# Side-chain changes in a minibinder against a bacterial glycine cleavage system H protein

The binding site on this bacterial glycine cleavage system H protein mixes exposed hydrophobic side chains with many carboxylates and open backbone groups. A binder must cover the nonpolar surface while compensating the polar groups for the water it displaces. All structures and binding outcomes here are computational estimates, and none has been measured.

Target sequence: MSRDKSKLLYAETHEWVDVADEGGQKIATIGISGFAIEQLNDLVYMELPEVGKTIDAGEEFGEVESVKAVSPLYSPVGGEVIEVHAELPDNLDQLNDDPYDFGWIVKLKIDDESALEKLMDFAAYEKQCAESG

Starting binder sequence: GSERDKELANFLRAIYKAVGREHKEIFKAIVRAFIKFVNEHEIESVTELTEEDIREIMEEVKEVIERKFGESLGEVVKEIEKDVIRIWKRFKSQ

In silico complex, binder last:
């Protein structure tokens, strides 16, 4: 496992964000946490956005469905979709096993870094999960 | 999930691989119709379904799809039913 969940940023709605700086441009890789996967459990469907779409922070960009529930996916940051994990909808069982490396969903070219300041670090996110459980 | 839910998810994922990418709206209707049916009839395994049960489920899917999208897409549901039955038979044979 190469992505360290303890170093990610988290939205209250359980999306994680890994920010990389590529030549002065910040790139967000986004997925959903292992906690969210445990709550959804047996996934059967995922809808991805189109590459090139501009998404606002907090905007719904996709959805996941399990045997028990349908859940929207909300973007933690604003930006342009530059990549989607096109193989992911065919491999949802692997998402259950590896939400932080295999389980990446989209990559955005960030257009407003201020949204990052509103996200939780891992310690704060874990506290939220423990209190809501 | 429960063992029933895990088995049902595996079955639905197999259907997705066969038809779901091309027919997303029909696939979502299939998911919901199967979940509804297994809950209403207290089905504990996909293998407890009969071929008649599958055809009843798929007829409900056809009705939903025809109401939303028209009769031509309802004919596609009938073709997909063949794939669903084939996949279900594979699950029964395991």
């Amino acid at each position: 496992m190469s992505r360290d969940k303890s170093k990610l940023l988290y939205a209250e709605t359980h999306e994680w964000v890994d920010v990389a700086d590529e030549g002065g441009q910040k790139i967000a890789t986004i997925g959903i946490s292992g906690f969210a996967i445990e709550q959804l459990n047996d996934l059967v469907y995922m809808e991805l956005p189109e590459v090139g779409k501009t998404i606002d922070a907090g905007e719904e960009f996709g959805e996941v469905e399990s045997v028990k529930a349908v859940s929207p996916l909300y973007s933690p940051v604003g930006g342009e979709v530059i990549e989607v994990h096109a193989e992911l909808p065919d491999n949802l069982d692997q998402l259950n096993d590896d939400p932080y490396d295999f389980g990446w969903i989209v990559k955005l070219k960030i257009d407003d870094e201020s949204a990052l300041e509103k996200l939780m670090d891992f310690a704060a996110y874990e506290k939220q999960c423990a209190e809501s459980g | 999930g429960s063992e029933r839910d895990k088995e049902l998810a595996n079955f639905l994922r197999a259907i997705y691989k066969a038809v779901g990418r091309e027919h997303k709206e029909i696939f979502k209707a299939i998911v919901r119709a199967f979940i509804k049916f297994v809950n209403e009839h207290e089905i504990e395994s996909v293998t407890e379904l009969t071929e008649e049960d599958i055809r009843e489920i798929m007829e409900e899917v056809k009705e939903v799809i025809e109401r939303k999208f028209g009769e031509s897409l309802g004919e596609v549901v009938k073709e997909i039913e063949k794939d669903v039955i084939r996949i279900w038979k594979r699950f029964k044979s395991q």

The 94-residue binder approaches mainly through helices 1 and 2. They face the target's strand residues V44, Y45, E63 and E65, its loop residues D42, L43 and V67, and its helical residues P89, D90 and D93. Every mutation is in the binder, and each variant is made from and compared with the current lead, initially the starting design.

## 1. K6F

K6, in helix 1, only grazes target D42. Consider K6F, which is predicted to leave binding essentially alone. The phenylalanine is just as peripheral, so it probably buries little surface. The mutation is not kept.

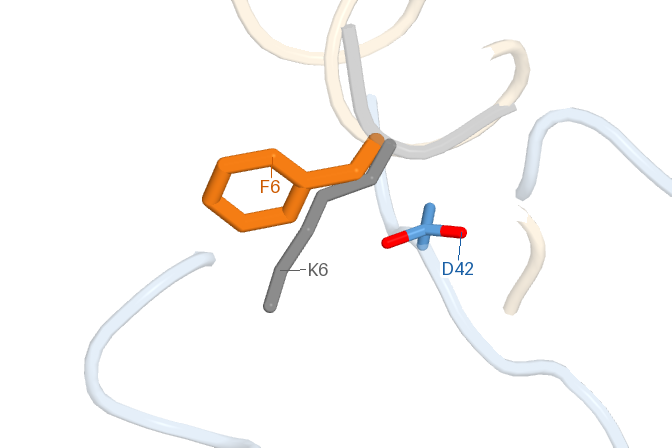
K6F beside target D42, with the old side chain in gray, the new one in orange and target residues in blue. Here and below, any dashes link polar atoms that lie close in one sampled model; the discussion ignores those that don't recur across predictions.

## 2. R13A

R13, in helix 1, hydrogen-bonds to the backbone of target L43 and rests against target D93. In comparison to the current lead, the binder carrying R13A shows a large loss of predicted affinity. Alanine makes no persistent contact, and the likely cost is a target backbone group left without its partner. R13 stays.

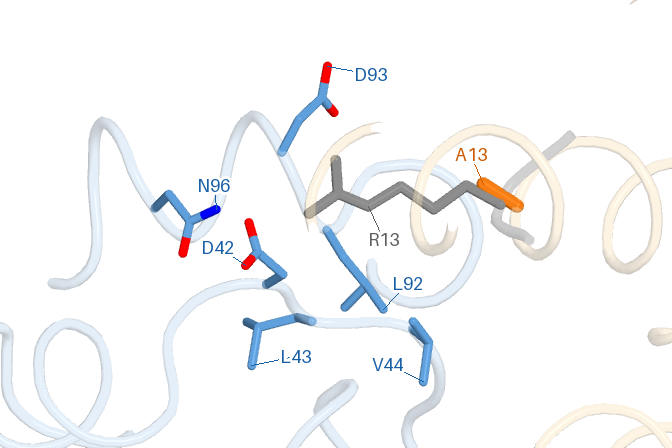
R13A with target L43, D93 and N96.

## 3. A9V+R13K+K28R+I35V

In helix 1, A9 touches target D42, and R13 holds the target's L43 backbone. In helix 2, K28 lies against target Y45 and pairs with target E63, while I35 covers target V67. Were the binder to take on A9V+R13K+K28R+I35V, the expected result would be much weaker binding.

V9 additionally reaches target V44 and V67, V35 keeps its contact, and R28 adds salt bridges to target E47 and E65. K13 pairs with target D93 but gives up the backbone hydrogen bond. That loss may outweigh the new ion pairs, although no mutation is isolated here. The set is dropped.

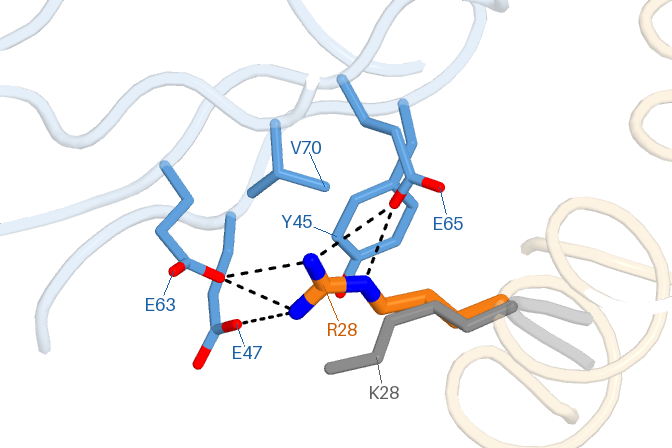
K28R with target Y45, E47, E63 and E65.

## 4. K28R

K28 runs along target Y45 and ends in a salt bridge to target E63. Consider K28R alone, which improves predicted binding. Arginine preserves these contacts and also engages target E65, plausibly because its broad guanidinium group can span neighboring carboxylates.

Elsewhere, binder K6 and K24 settle against target D42 and Y45, respectively, and R13 hydrogen-bonds to target N96. Binder D5 no longer sits close to the like-charged target D42. This variant becomes the current lead.

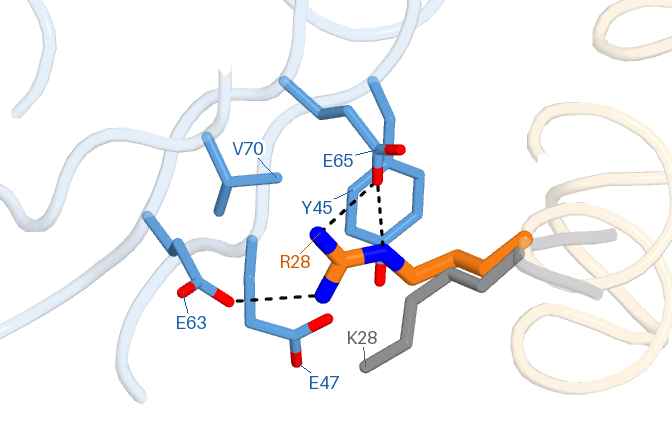
K28R with target Y45, E63 and E65.

## 5. K17Y+R21K+K24Y+R28N

In helix 1, K17 brushes target D90, while R21 pairs with it and hydrogen-bonds to the target's A86 backbone. In helix 2, K24 and R28 contact target Y45, with K24 bridging to target E47 and R28 to target E63 and E65. Against the current lead, K17Y+R21K+K24Y+R28N shows a steep fall in modelled affinity.

Y17 and Y24 hydrogen-bond to the backbone at target D90 and M46, respectively, and K21 keeps only the salt bridge. Neutral Y24 and N28 forfeit their ion pairs, which may be costly on so acidic a surface. The lead is unchanged.

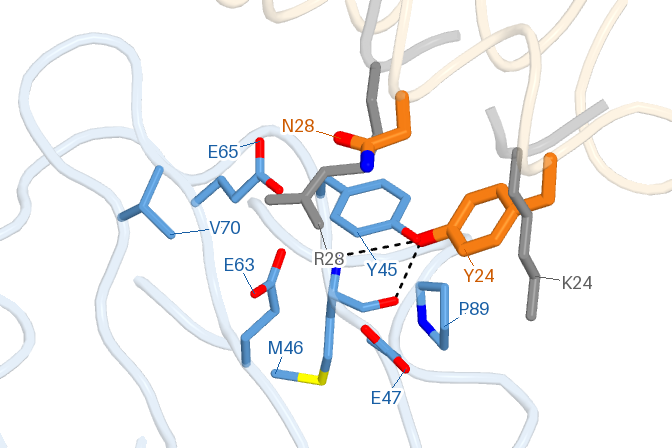
R28N and K24Y with target Y45, M46, E47, E63 and E65.

## 6. E48K

E48 lies in a binder loop with no lasting target contact. Were the binder to adopt E48K, predicted binding would be about the same. K48 is also out of reach, which suggests that positive charge needs a nearby partner to help. The mutation is not kept.

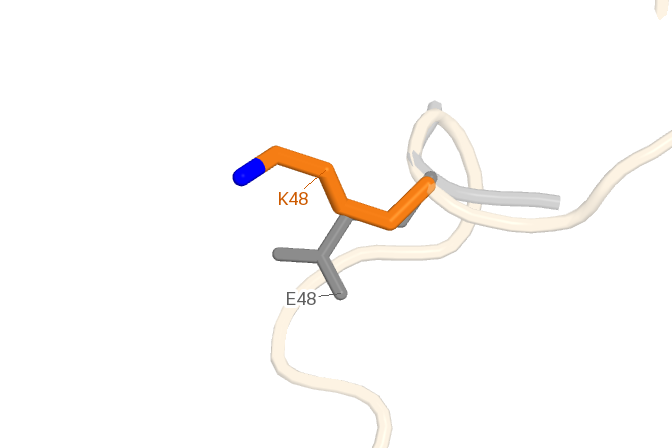
E48K, with no target residue near enough to be drawn.

## 7. D5P+K24R+F27L+I35L

D5 in helix 1 and I35 in helix 2 both touch target V67. K24 and F27 flank target Y45, and K24 also pairs with target E47. Consider D5P+K24R+F27L+I35L, which is computed to weaken binding severely. The model cannot place this binder reliably, so contacts offer no explanation. Proline may disturb the start of helix 1, and the leucines may fit less closely. The lead stands.

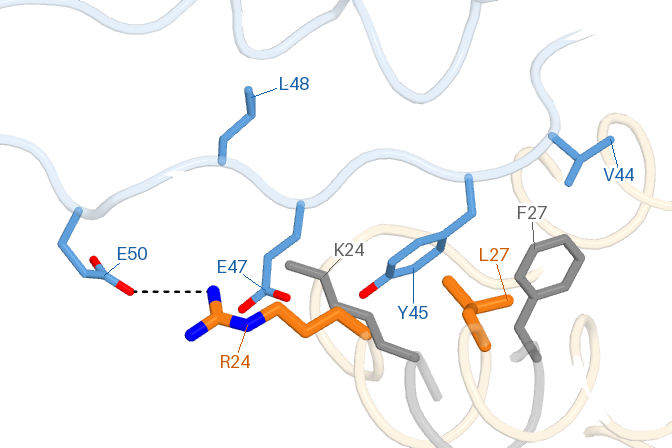
K24R and F27L with target V44, Y45 and E47.

## 8. G1S

The backbone of G1, at the binder's N terminus, hydrogen-bonds to target N41. Relative to the current lead, G1S shows no appreciable change in predicted affinity. S1 has no stable contact, so the terminal hydrogen bond seems dispensable, perhaps because water readily replaces it. G1 is retained.

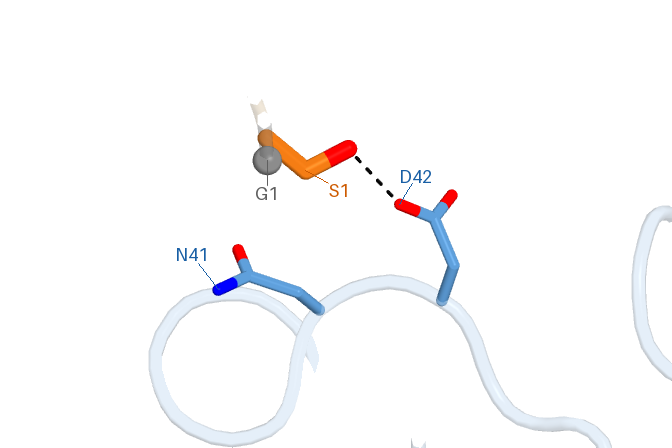
G1S with target N41 and D42.

## 9. L12P+R21N+R28S+I35L

L12, in helix 1, and I35 cover target V44 and V67, respectively. R21 pairs with target D90, and R28 with target E63 and E65. Were the binder to carry L12P+R21N+R28S+I35L, the predicted result would be a major loss of binding. No trustworthy bound arrangement emerges. A mid-helix proline and the removal of charged partners are both plausible causes, but they cannot be separated. The set is dropped.

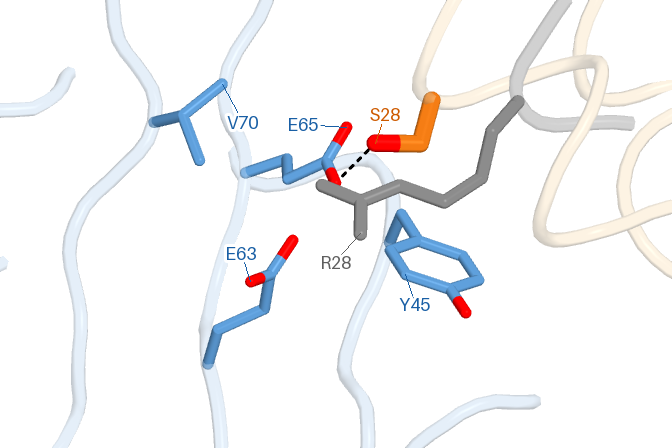
R28S with target Y45, E63 and E65.

## 10. D5N+L8Y+L12F+F27M

D5 and L8, in helix 1, lean on target V67, while L12 meets target V44 and F27 meets target Y45. Consider D5N+L8Y+L12F+F27M, which greatly worsens modelled binding.

F12 reaches target V44 and V67, but N5 only skims target N41 and D42, and neither Y8 nor M27 holds a contact. Binder Y16 leaves target P89 and D90 for V44 and E65, suggesting that the reshaped hydrophobic face seats differently. The lead is unchanged.

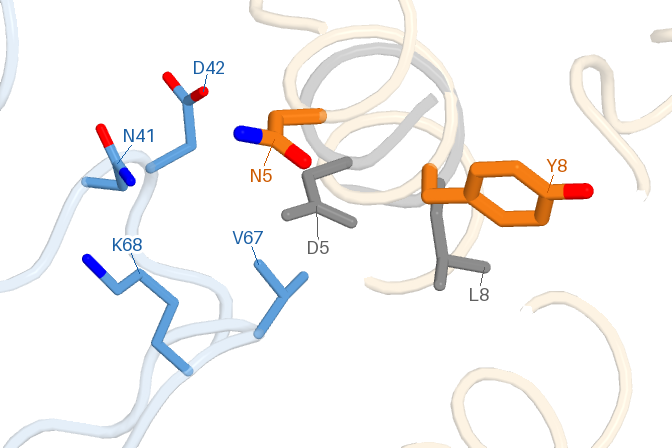
D5N and L8Y with target N41, D42, V67 and K68.

## 11. R13K+Y16L+K24F+R28E

R13 contacts target L43, D93 and N96, and Y16, in helix 1, lies against target Y45, P89 and D90. K24 and R28 pair with the target glutamates around Y45. Compared with the current lead, R13K+Y16L+K24F+R28E shows far lower predicted affinity. Its placement is too uncertain to assign contacts. E28 would face the like-charged target E63 and E65, although any of the mutations could contribute. None is kept.

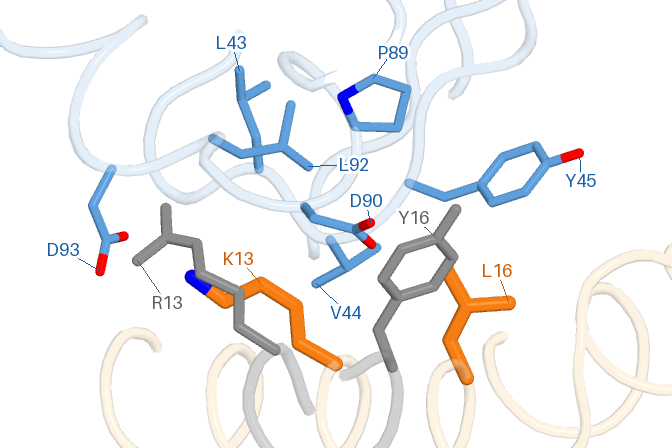
R13K and Y16L with target L43, Y45, P89, D90 and D93.

## 12. D5S+L8F+A9I+R13Q

Along helix 1, D5 and L8 touch target V67, A9 touches target D42, and R13 bonds to the target's L43 backbone. Were the binder to take on D5S+L8F+A9I+R13Q, binding would be expected to drop sharply. The complex is not modelled with confidence, leaving the cause open, though added bulk at positions 8 and 9 might crowd the interface. The lead stands.

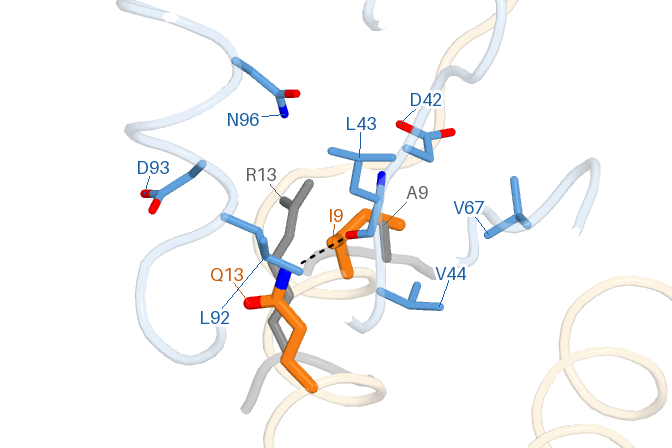
R13Q and A9I with target D42, L43, V44 and D93.

## 13. Y16W+R21H+F27Y+V31I

Y16 spans target Y45, P89 and D90, and R21 engages target D90 and the A86 backbone. In helix 2, F27 contacts target Y45 and V31 contacts target V44. Consider Y16W+R21H+F27Y+V31I, which strengthens predicted binding.

W16 keeps the tyrosine's contacts and adds hydrogen bonds to target D90 and the P89 backbone. H21 hydrogen-bonds to target D90 in place of the arginine's interactions. Y27 stays against target Y45 while bonding to the target's V44 backbone, and I31 extends to target E65. Rings that both cover surface and satisfy polar groups probably suit this site, but no single mutation can be credited. The whole set enters the current lead.

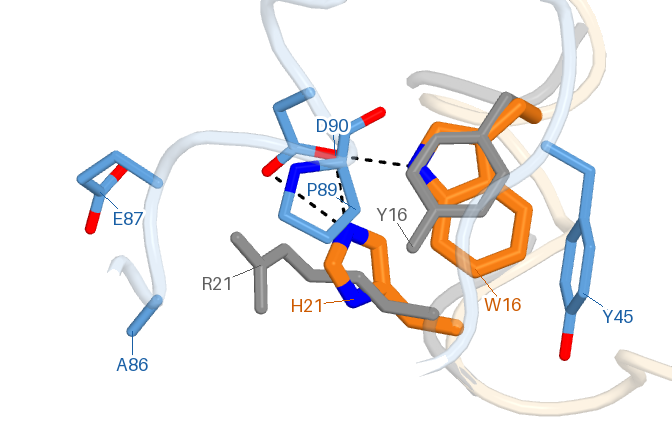
Y16W and R21H with target Y45, A86, P89 and D90.

## 14. R13Q

R13 still bonds to the target's L43 backbone and rests against target D93. In comparison to the current lead, R13Q leaves computed affinity about level. Glutamine loses the D93 contact but preserves the hydrogen bond, which alanine and lysine both lacked. That bond therefore appears to matter more than the charge. The lead keeps R13.

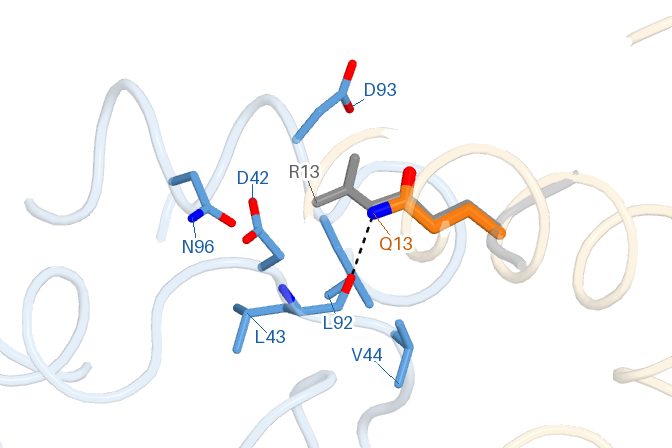
R13Q with target L43 and D93.

## 15. A9Y

A9 sits against target D42, one helical turn from binder R13. Were the binder to adopt A9Y, the result would be a large predicted loss of binding. Y9 contacts target D42, L43 and V44 and hydrogen-bonds to the target's D93 backbone. However, R13 shifts from target L43 and D93 to V44. The ring seems to displace its neighbor from a more valuable interaction, and A9 stays.

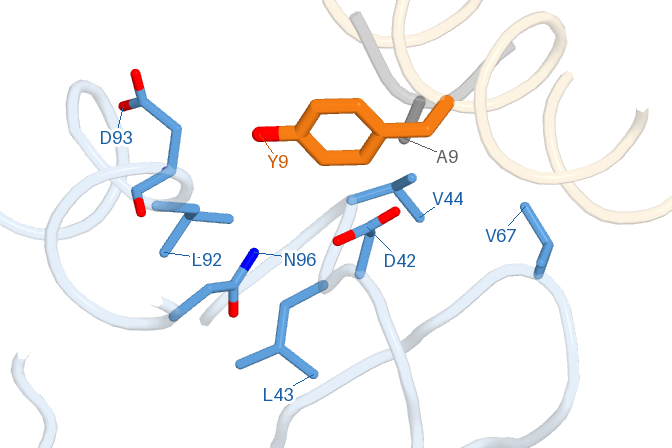
A9Y with target D42, L43, V44 and D93.

## 16. G1Q+L8Q+Y27V+I31H

G1 bonds to target N41, and L8 now only grazes target V67. Y27 engages target Y45 and the V44 backbone, while I31 covers target V44 and E65. Consider G1Q+L8Q+Y27V+I31H, which is predicted to bind far more weakly.

Q1 and V27 make no lasting contact, Q8 remains marginal, and H31 turns to target V67 and its backbone. Binder W16 also loses target D90. Reduced coverage of the target's V44 and Y45 by helix 2 is a likely contributor. The set is dropped.

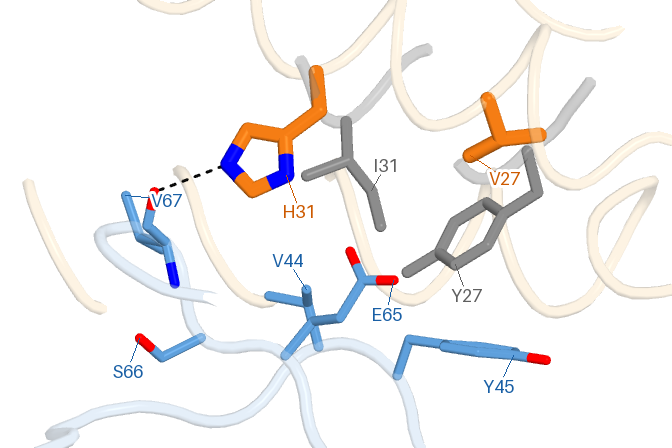
I31H and Y27V with target V44, Y45, E65 and V67.

## The resulting design and what the site favors

The best design is variant 13, carrying Y16W+R21H+F27Y+K28R+V31I. Its interface is modelled with confidence, and it is predicted to bind far better than the starting design.

Final binder sequence: GSERDKELANFLRAIWKAVGHEHKEIYRAIIRAFIKFVNEHEIESVTELTEEDIREIMEEVKEVIERKFGESLGEVVKEIEKDVIRIWKRFKSQ

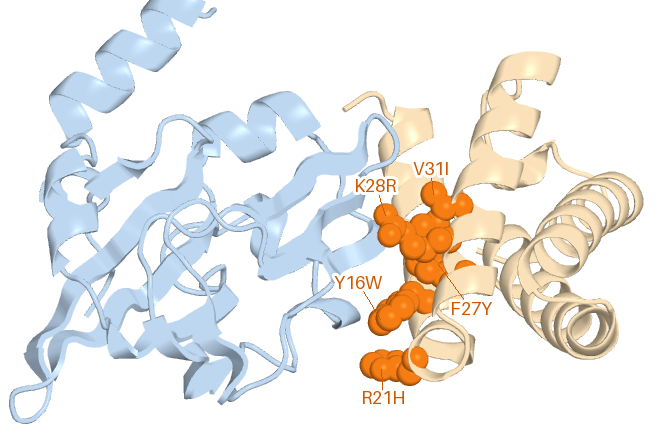
The final complex, with the target in pale blue, the binder in pale orange and side chains that differ from the start as orange spheres.

The predictions favor a hydrogen-bond donor at binder position 13 that reaches the target's L43 backbone, either arginine or glutamine, with a small residue at position 9 leaving it room. They favor arginine at 28, alongside R32, facing target E63 and E65. As a group, they favor hydrogen-bonding rings at 16, 21 and 27 around target Y45, P89 and D90, with isoleucine at 31. Aliphatic L12 and I35 cover target V44 and V67, though neither is varied alone.

The substitutions tried at positions 1, 6 and 48 make little predicted difference on their own. The predictions argue against alanine at 13 and tyrosine at 9. Less certainly, because the mutations come in groups, they also argue against prolines in helix 1, neutral or acidic residues at 28, and loss of the aromatic ring at 27.